Q: The target is a DUF3297 domain-containing protein from Comamonadaceae.

Target sequence: MTDAVQRPELPDHLSIDPRSKFHVPAVFEHDIGIRFNGKERFDVEEYCVSEGWIKVPAGKTVDRKGRPLLLTLKGTVEAFYK

Starting nanobody, numbered sequentially along the chain: QVQLVETGGGLVQAGGSLRLSCATSGFSIYYSTLGWYRQAPGKERELVASITDGGTTKYADSVKGRFTISRDNAKNTISLEMNSLKPDDTAVYYCNIRTYGFNKTDNWGQGTQVTVSS

Predicted complex (target, then binder):
């Protein structure tokens, strides 16, 4: 039996994309911060803490639907509620 | 720095049409809900139309069938096509961009006046 939790634990792997299997709508009802290599980033679209990477826009480049193309950056990742 | 600039307002006769545009700079609108709001003198700002990142639209009852919101994610623009305008549509119109995800922001333009004469 799960209790009603106001702030669910942040997943190890999380995406802002609603089509991703790593999308967890409940956590996005709160403000989430991401630090990468000790510095907060504001352009993250997906992270994995255990594997040590984030995905961020590759500049202004978009696909035919206007979605940003993504780069994967390897490093130390911390996710936290603000 | 994020900037939102509305264009396309002005004076129009009742029954006429206007097309409002909002150009954005400084971020992609892709993971955002976009909206047009309006405020007449002495009234609170009200939602006119919104469109989600998936394309789901919502309209105020007073504008359904007359107004159409659209988005162009590749050009980073939002539009409101306003047809069959009525004097009651007279207001300052504001574009609004609410990002979701890890960096939520709520951004407003400065507004553009729409005046519909009878």
């Amino acid at each position: 039996m799960t209790d009603a939790v106001q702030r669910p634990e942040l997943p190890d792997h999380l995406s802002i994309d609603p089509r991703s299997k790593f999308h967890v709508p409940a956590v996005f009802e709160h403000d989430i911060g991401i630090r990468f290599n000790g510095k907060e980033r504001f352009d993250v679209e997906e992270y994995c803490v255990s594997e040590g990477w984030i995905k961020v826009p590759a500049g202004k480049t978009v696909d035919r639907k206007g979605r940003p193309l993504l780069l994967t950056l390897k490093g130390t990742v911390e996710a936290f509620y603000k | 720095q994020v900037q939102l600039v509305e264009t396309g307002g002005g004076l129009v006769q009742a029954g006429g049409s206007l097309r409002l545009s909002c150009a954005t700079s400084g971020f992609s609108i892709y993971y955002s809900t976009l909206g047009w709001y309006r405020q007449a003198p002495g009234k609170e700002r009200e939602l006119v139309a919104s469109i989600t990142d998936g394309g789901t639209t919502k309209y105020a009852d007073s504008v359904k069938g007359r107004f159409t919101i659209s988005r162009d994610n590749a050009k980073n623009t939002i539009s409101l096509e306003m047809n069959s305008l009525k004097p009651d549509d007279t207001a300052v119109y504001y574009c609004n961009i609410r990002t979701y995800g890890f960096n939520k922001t709520d951004n407003w333009g400065q507004g553009t006046q729409v005046t519909v004469s009878s």

A: All structures and binding outcomes here are computed predictions, not measurements.

Q: What happens with the binder changes Ser28→Pro in CDR1 and Asp53→Lys in CDR2?

A: The variant ranks worse than the starting design, which remains the reference. Originally, Ser28 only grazes target Pro68, and Asp53 grazes target Pro18. The variant has no reliable modelled pose, and neither change can be blamed individually.

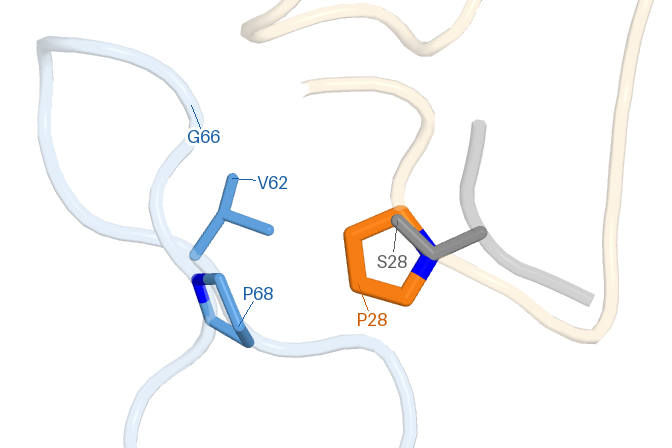
Ser28→Pro is shown with the old side chain in gray, the new one in orange, and target Val62, Gly66 and Pro68 in blue. Throughout, dashed lines are the polar contacts of just the one model drawn; the discussion ignores those that don't recur across predictions.

Q: What about Tyr31→Arg in CDR1?

A: Predicted affinity falls, so tyrosine stays. Tyr31 rests against target Ile16, Asp17 and Glu45. Arginine might seem suited to those acidic neighbours, but the variant cannot be placed with confidence, suggesting that a positive charge does not replace the ring's packing.

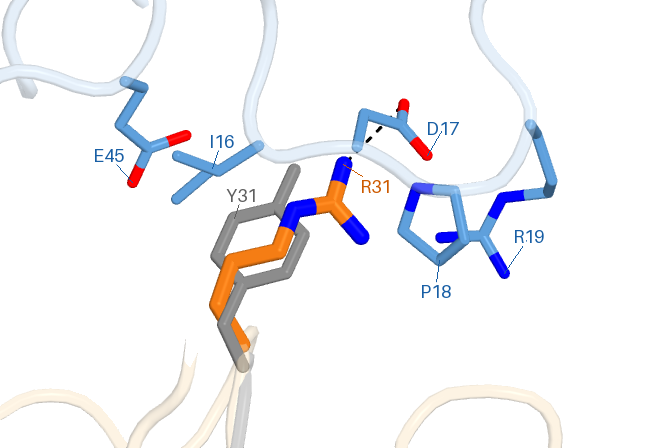
Tyr31→Arg appears with target Ile16, Asp17, Pro18, Arg19 and Glu45.

Q: How does Phe102→His in CDR3 fare?

A: It ranks far worse and is dropped. Phe102 sits in a largely hydrophobic pocket formed by target Leu14, Ile16, Phe28, Ile32, Ile34, Val44, Glu45 and Tyr47. Histidine's contacts are uncertain, but its smaller, more polar ring probably suits that lining poorly.

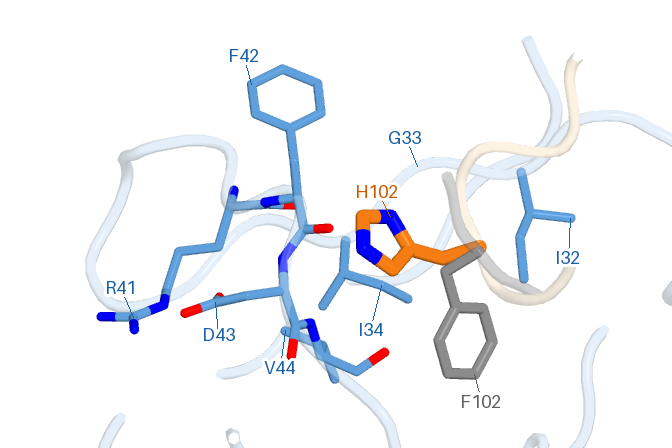
Phe102→His is drawn with target residues including Ile32, Ile34, Phe42 and Val44.

Q: And Asp53→Glu in CDR2?

A: Predicted affinity is essentially unchanged, and the reference stands. Where aspartate only brushes target Pro18, the longer glutamate reaches target Arg19 to form a salt bridge. The cost of shedding water and ordering two flexible side chains may cancel that attraction.

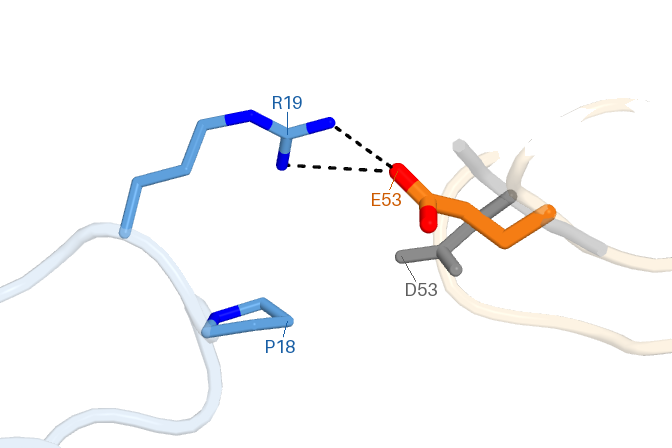
Asp53→Glu is shown with target Pro18 and Arg19.

Q: What comes of pairing Tyr31→Leu with Phe102→Glu?

A: This variant is expected to be a much weaker binder, and neither change is kept. It removes both the ring beside target Ile16 and Asp17 and the ring in the pocket, and no dependable pose emerges. Burying glutamate among hydrophobic residues is probably costly, though the pair does not isolate that effect.

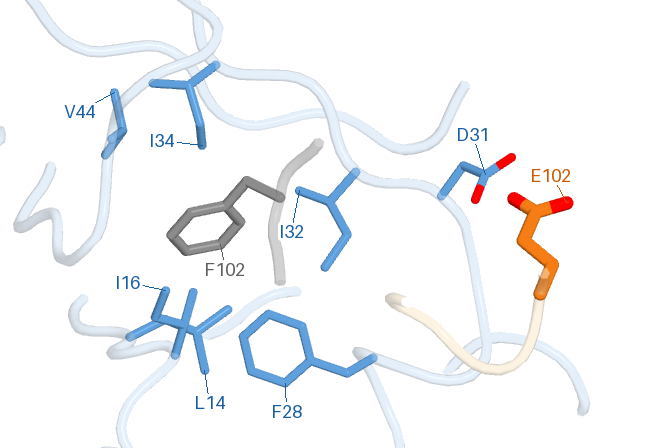
Phe102→Glu, with the variant laid onto the reference pose, appears among target residues including Leu14, Ile16, Phe28 and Ile32.

Q: What does Tyr31→Asn do?

A: The modelled interaction gets much weaker, leaving the reference as it is. The new pose is unresolved. Asparagine can form hydrogen bonds, but it probably offers too little surface to replace tyrosine against target Ile16, Asp17 and Glu45.

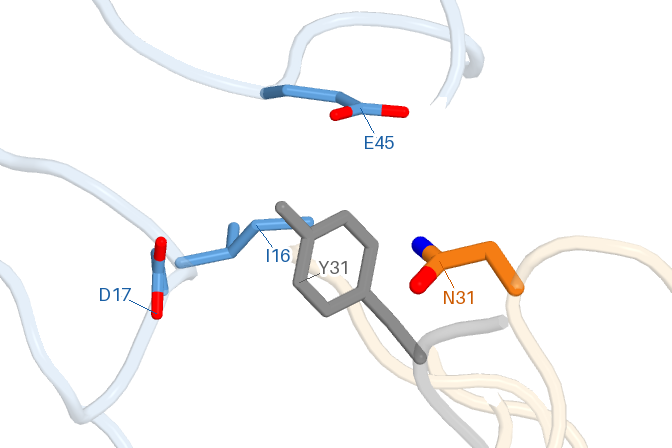
Tyr31→Asn is drawn with target Ile16, Asp17 and Glu45.

Q: And Tyr31→Ile?

A: Predicted affinity falls sharply, so Tyr31 stays. No trustworthy pose shows isoleucine taking over the contacts with target Ile16, Asp17 and Glu45. Hydrophobicity alone seems insufficient, and this partly polar patch may prefer a flat ring with a hydroxyl group.

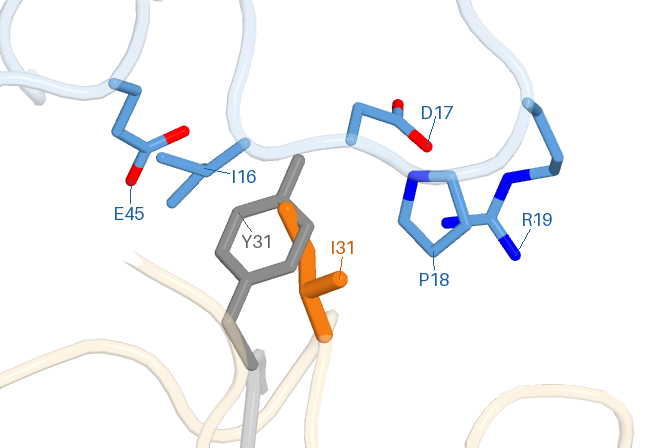
Tyr31→Ile appears with target Ile16, Asp17, Pro18, Arg19 and Glu45.

Q: How do Gly101→Arg and Phe102→Ile do together in CDR3?

A: They are expected to reduce affinity and are discarded. In the reference, Gly101 lightly touches target Ile16 and Phe28 while Phe102 fills the pocket. The variant's placement is uncertain. Arginine could crowd the loop, or branched isoleucine could fit the pocket less well, or both.

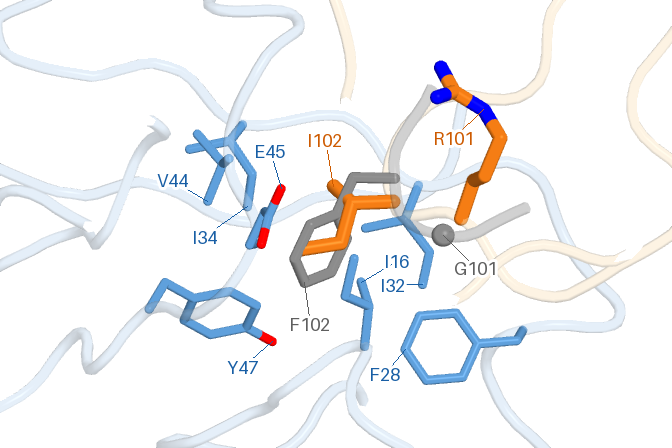
Gly101→Arg and Phe102→Ile are shown with target residues including Ile16, Phe28, Ile32 and Tyr47.

Q: What about Asp53→Ser in CDR2?

A: It ranks better and becomes the reference. Aspartate's marginal contact with target Pro18 gives way to no lasting contact for serine, but other residues shift. Binder Tyr31 trades packing against target Glu45 for Pro18, and binder Tyr100 gains packing and a hydrogen bond with target His23. A small neutral residue may therefore help indirectly, by letting the loops settle differently.

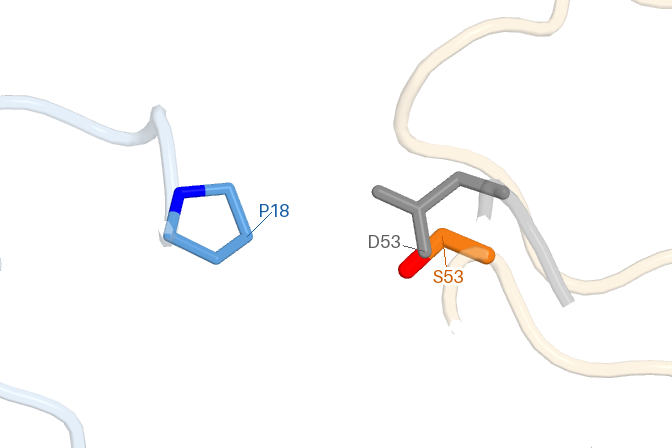
Asp53→Ser is drawn with target Pro18.

Q: With Ser53 in place, what do Gly26→Arg and Tyr31→Ser do in CDR1?

A: The modelled interaction weakens greatly, so neither is carried forward. In the reference, Gly26 skims target Lys60, and Tyr31 lies against target Ile16, Asp17 and Pro18. The variant has no convincing pose. Losing the ring is a plausible cause given the other Tyr31 variants, but repulsion between the new arginine and Lys60 could contribute.

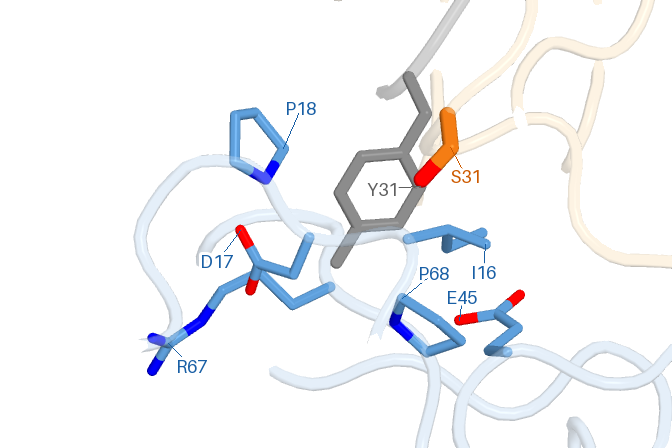
Tyr31→Ser appears with target residues including Ile16, Asp17, Pro18 and Glu45.

Q: How does Tyr100→Arg in CDR3 compare?

A: It ranks worse and is set aside. Tyrosine packs against target His23 and Phe28 and hydrogen-bonds to His23, whereas arginine only brushes target Phe28 and Glu29. Hydrogen bonds also disappear between binder Tyr30 and target Arg19, and between binder Lys104 and the backbone of target His30, so the disturbance seems to spread.

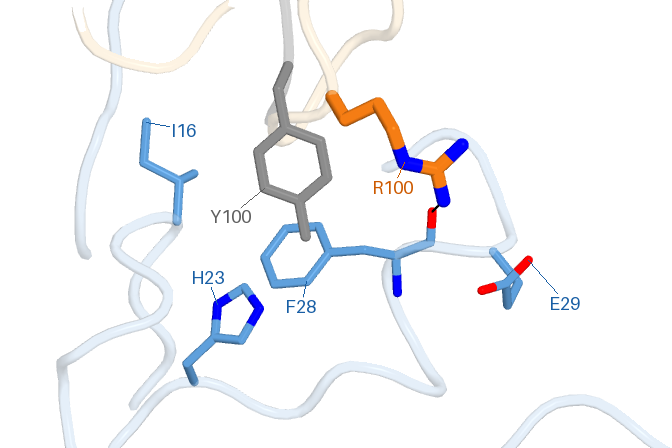
Tyr100→Arg is shown with target Ile16, His23, Phe28 and Glu29.

Q: What follows from Gly26→Glu with Ser28→Val in CDR1?

A: The variant ranks about the same, so the reference holds. Ser28 hydrogen-bonds to the backbone of target Gly66 and touches Pro68. Valine gives up that bond but packs against target Lys60, Val62 and Pro68. Glu26 has no steady partner, yet the backbone of binder Ser25 gains a hydrogen bond to Lys60, and binder Tyr31 regains target Glu45. These gains and losses may balance.

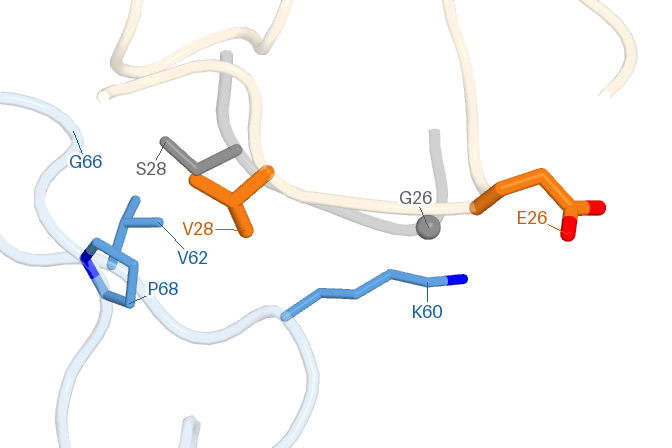
Gly26→Glu and Ser28→Val are drawn with target Lys60, Val62, Gly66 and Pro68.

Q: And Ser28→Asn?

A: Predicted affinity drops steeply, and the reference keeps serine, with its contacts to target Gly66 and Pro68. The variant cannot be positioned reliably, so the contacts do not explain why a modest polar substitution costs so much.

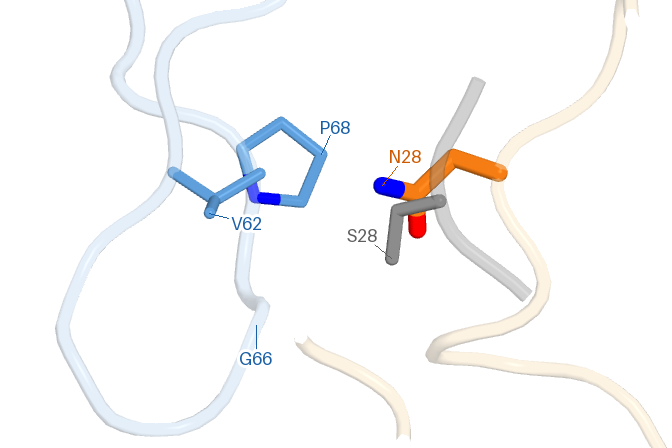
Ser28→Asn appears with target Val62, Gly66 and Pro68.

Q: What happens with Gly54→Ile in CDR2 and Tyr100→Leu in CDR3?

A: Together they are expected to enhance affinity, and both join Ser53 in the reference. Gly54 has no stable contact, while isoleucine packs against target Pro18 and Arg19. Leu100 loses tyrosine's contacts with target His23 and only grazes Phe28. The backbone of binder Ser53 gains a hydrogen bond to Arg19 as binder Tyr30 loses its own, and binder Tyr31 shifts from Pro18 to target Glu45. The added hydrophobic packing at position 54 is a plausible source of the gain, but neither change is tested alone.

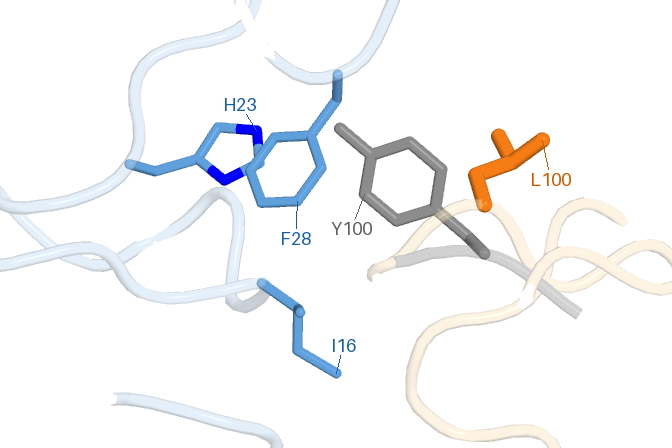
Tyr100→Leu is shown with target Ile16, His23 and Phe28.

Q: On that reference, how do Gly26→Glu and Ser28→Asn fare?

A: The modelled interaction gets stronger, making this the new reference. Asn28 keeps serine's hydrogen bond to the backbone of target Gly66 and its packing against Pro68. Glu26 lacks even glycine's faint contact with target Lys60, but the backbone of binder Ser25 again bonds to that lysine, and binder Tyr31 recovers target Pro18. Since Asn28 alone ranks far worse on the earlier reference, its effect seems to depend on Glu26, the changes at 54 and 100, or both.

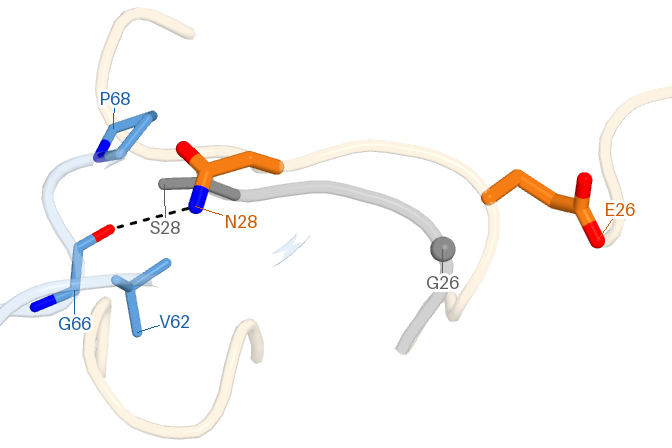
Gly26→Glu and Ser28→Asn are drawn with target Val62, Gly66 and Pro68.

Q: What does Asn103→Gly do in CDR3?

A: The variant is expected to be a weaker binder, so Asn103 stays. Its packing against target Phe42 is replaced by a hydrogen bond between the backbones of glycine and target Ile32. Binder Lys104 gains packing against target Asp31 but loses its bond to the backbone of target His30. The lost contacts and a more flexible loop may outweigh the gains.

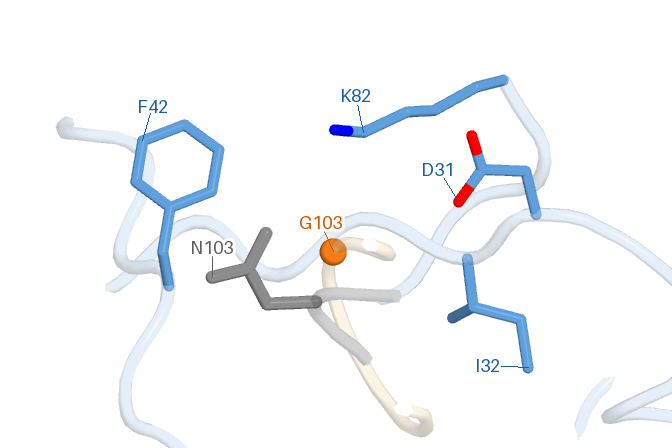
Asn103→Gly appears with target Asp31, Ile32, Phe42 and Lys82.

Q: What about Glu26→Gly in CDR1 with Lys104→Trp in CDR3?

A: The pair ranks far worse and is not kept. Lys104 hydrogen-bonds to the backbones of target Phe28 and His30 and forms a salt bridge with Asp31. Tryptophan lies against target Glu29, His30 and Asp31, keeps a bond to His30 and bonds to Asp31 through its own backbone, but the salt bridge and the Phe28 bond are gone. Position 26 has no steady contact either way, although the bond from binder Ser25 to target Lys60 disappears. Either change could account for the decline.

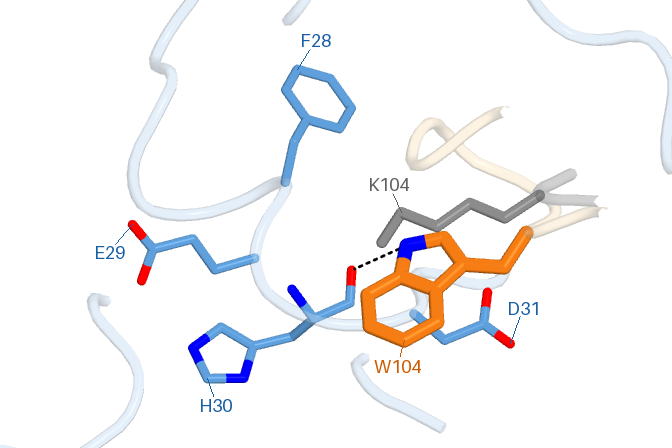
Lys104→Trp is shown with target Phe28, Glu29, His30 and Asp31.

Q: Which design is best overall?

A: It is the one carrying Gly26→Glu, Ser28→Asn, Asp53→Ser, Gly54→Ile and Tyr100→Leu. It ranks far better than the start, and its interface is predicted with confidence.

Final sequence: QVQLVETGGGLVQAGGSLRLSCATSEFNIYYSTLGWYRQAPGKERELVASITSIGTTKYADSVKGRFTISRDNAKNTISLEMNSLKPDDTAVYYCNIRTLGFNKTDNWGQGTQVTVSS

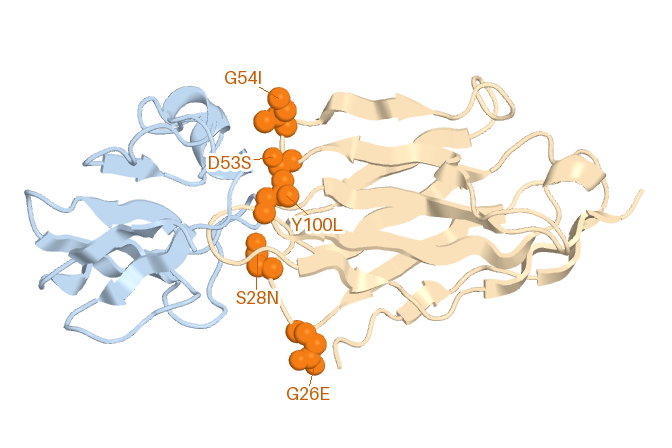
The whole final complex shows the target in pale blue and the binder in pale orange, with side chains that differ from the start as orange spheres.

Q: What does this target want from a binder?

A: The predictions favor two aromatic anchors on the binder: Phe102 in the hydrophobic pocket, and Tyr31 against target Ile16, Asp17, Pro18 and Glu45, with a hydrogen bond to Arg67. In CDR3 they also favor Asn103 against target Phe42 and, less certainly, a positively charged Lys104 beside target Asp31. Binder Tyr30 covers target Gly66, Arg67 and Pro68, though no variant tests it.

Around that core, they favor a small neutral serine at binder position 53 and hydrophobic Ile54 against target Pro18 and Arg19, in combination with Leu100. Glu26 and Asn28 are favored as a pair in that setting, with Asn28 bonding to the backbone of target Gly66 and framework Ser25 to target Lys60.

The predictions argue against replacing either anchor, especially with smaller or polar residues, and against arginine at 100 or glycine at 103. They also caution against judging a change by one new salt bridge or hydrogen bond, since either can appear without any rise in predicted affinity.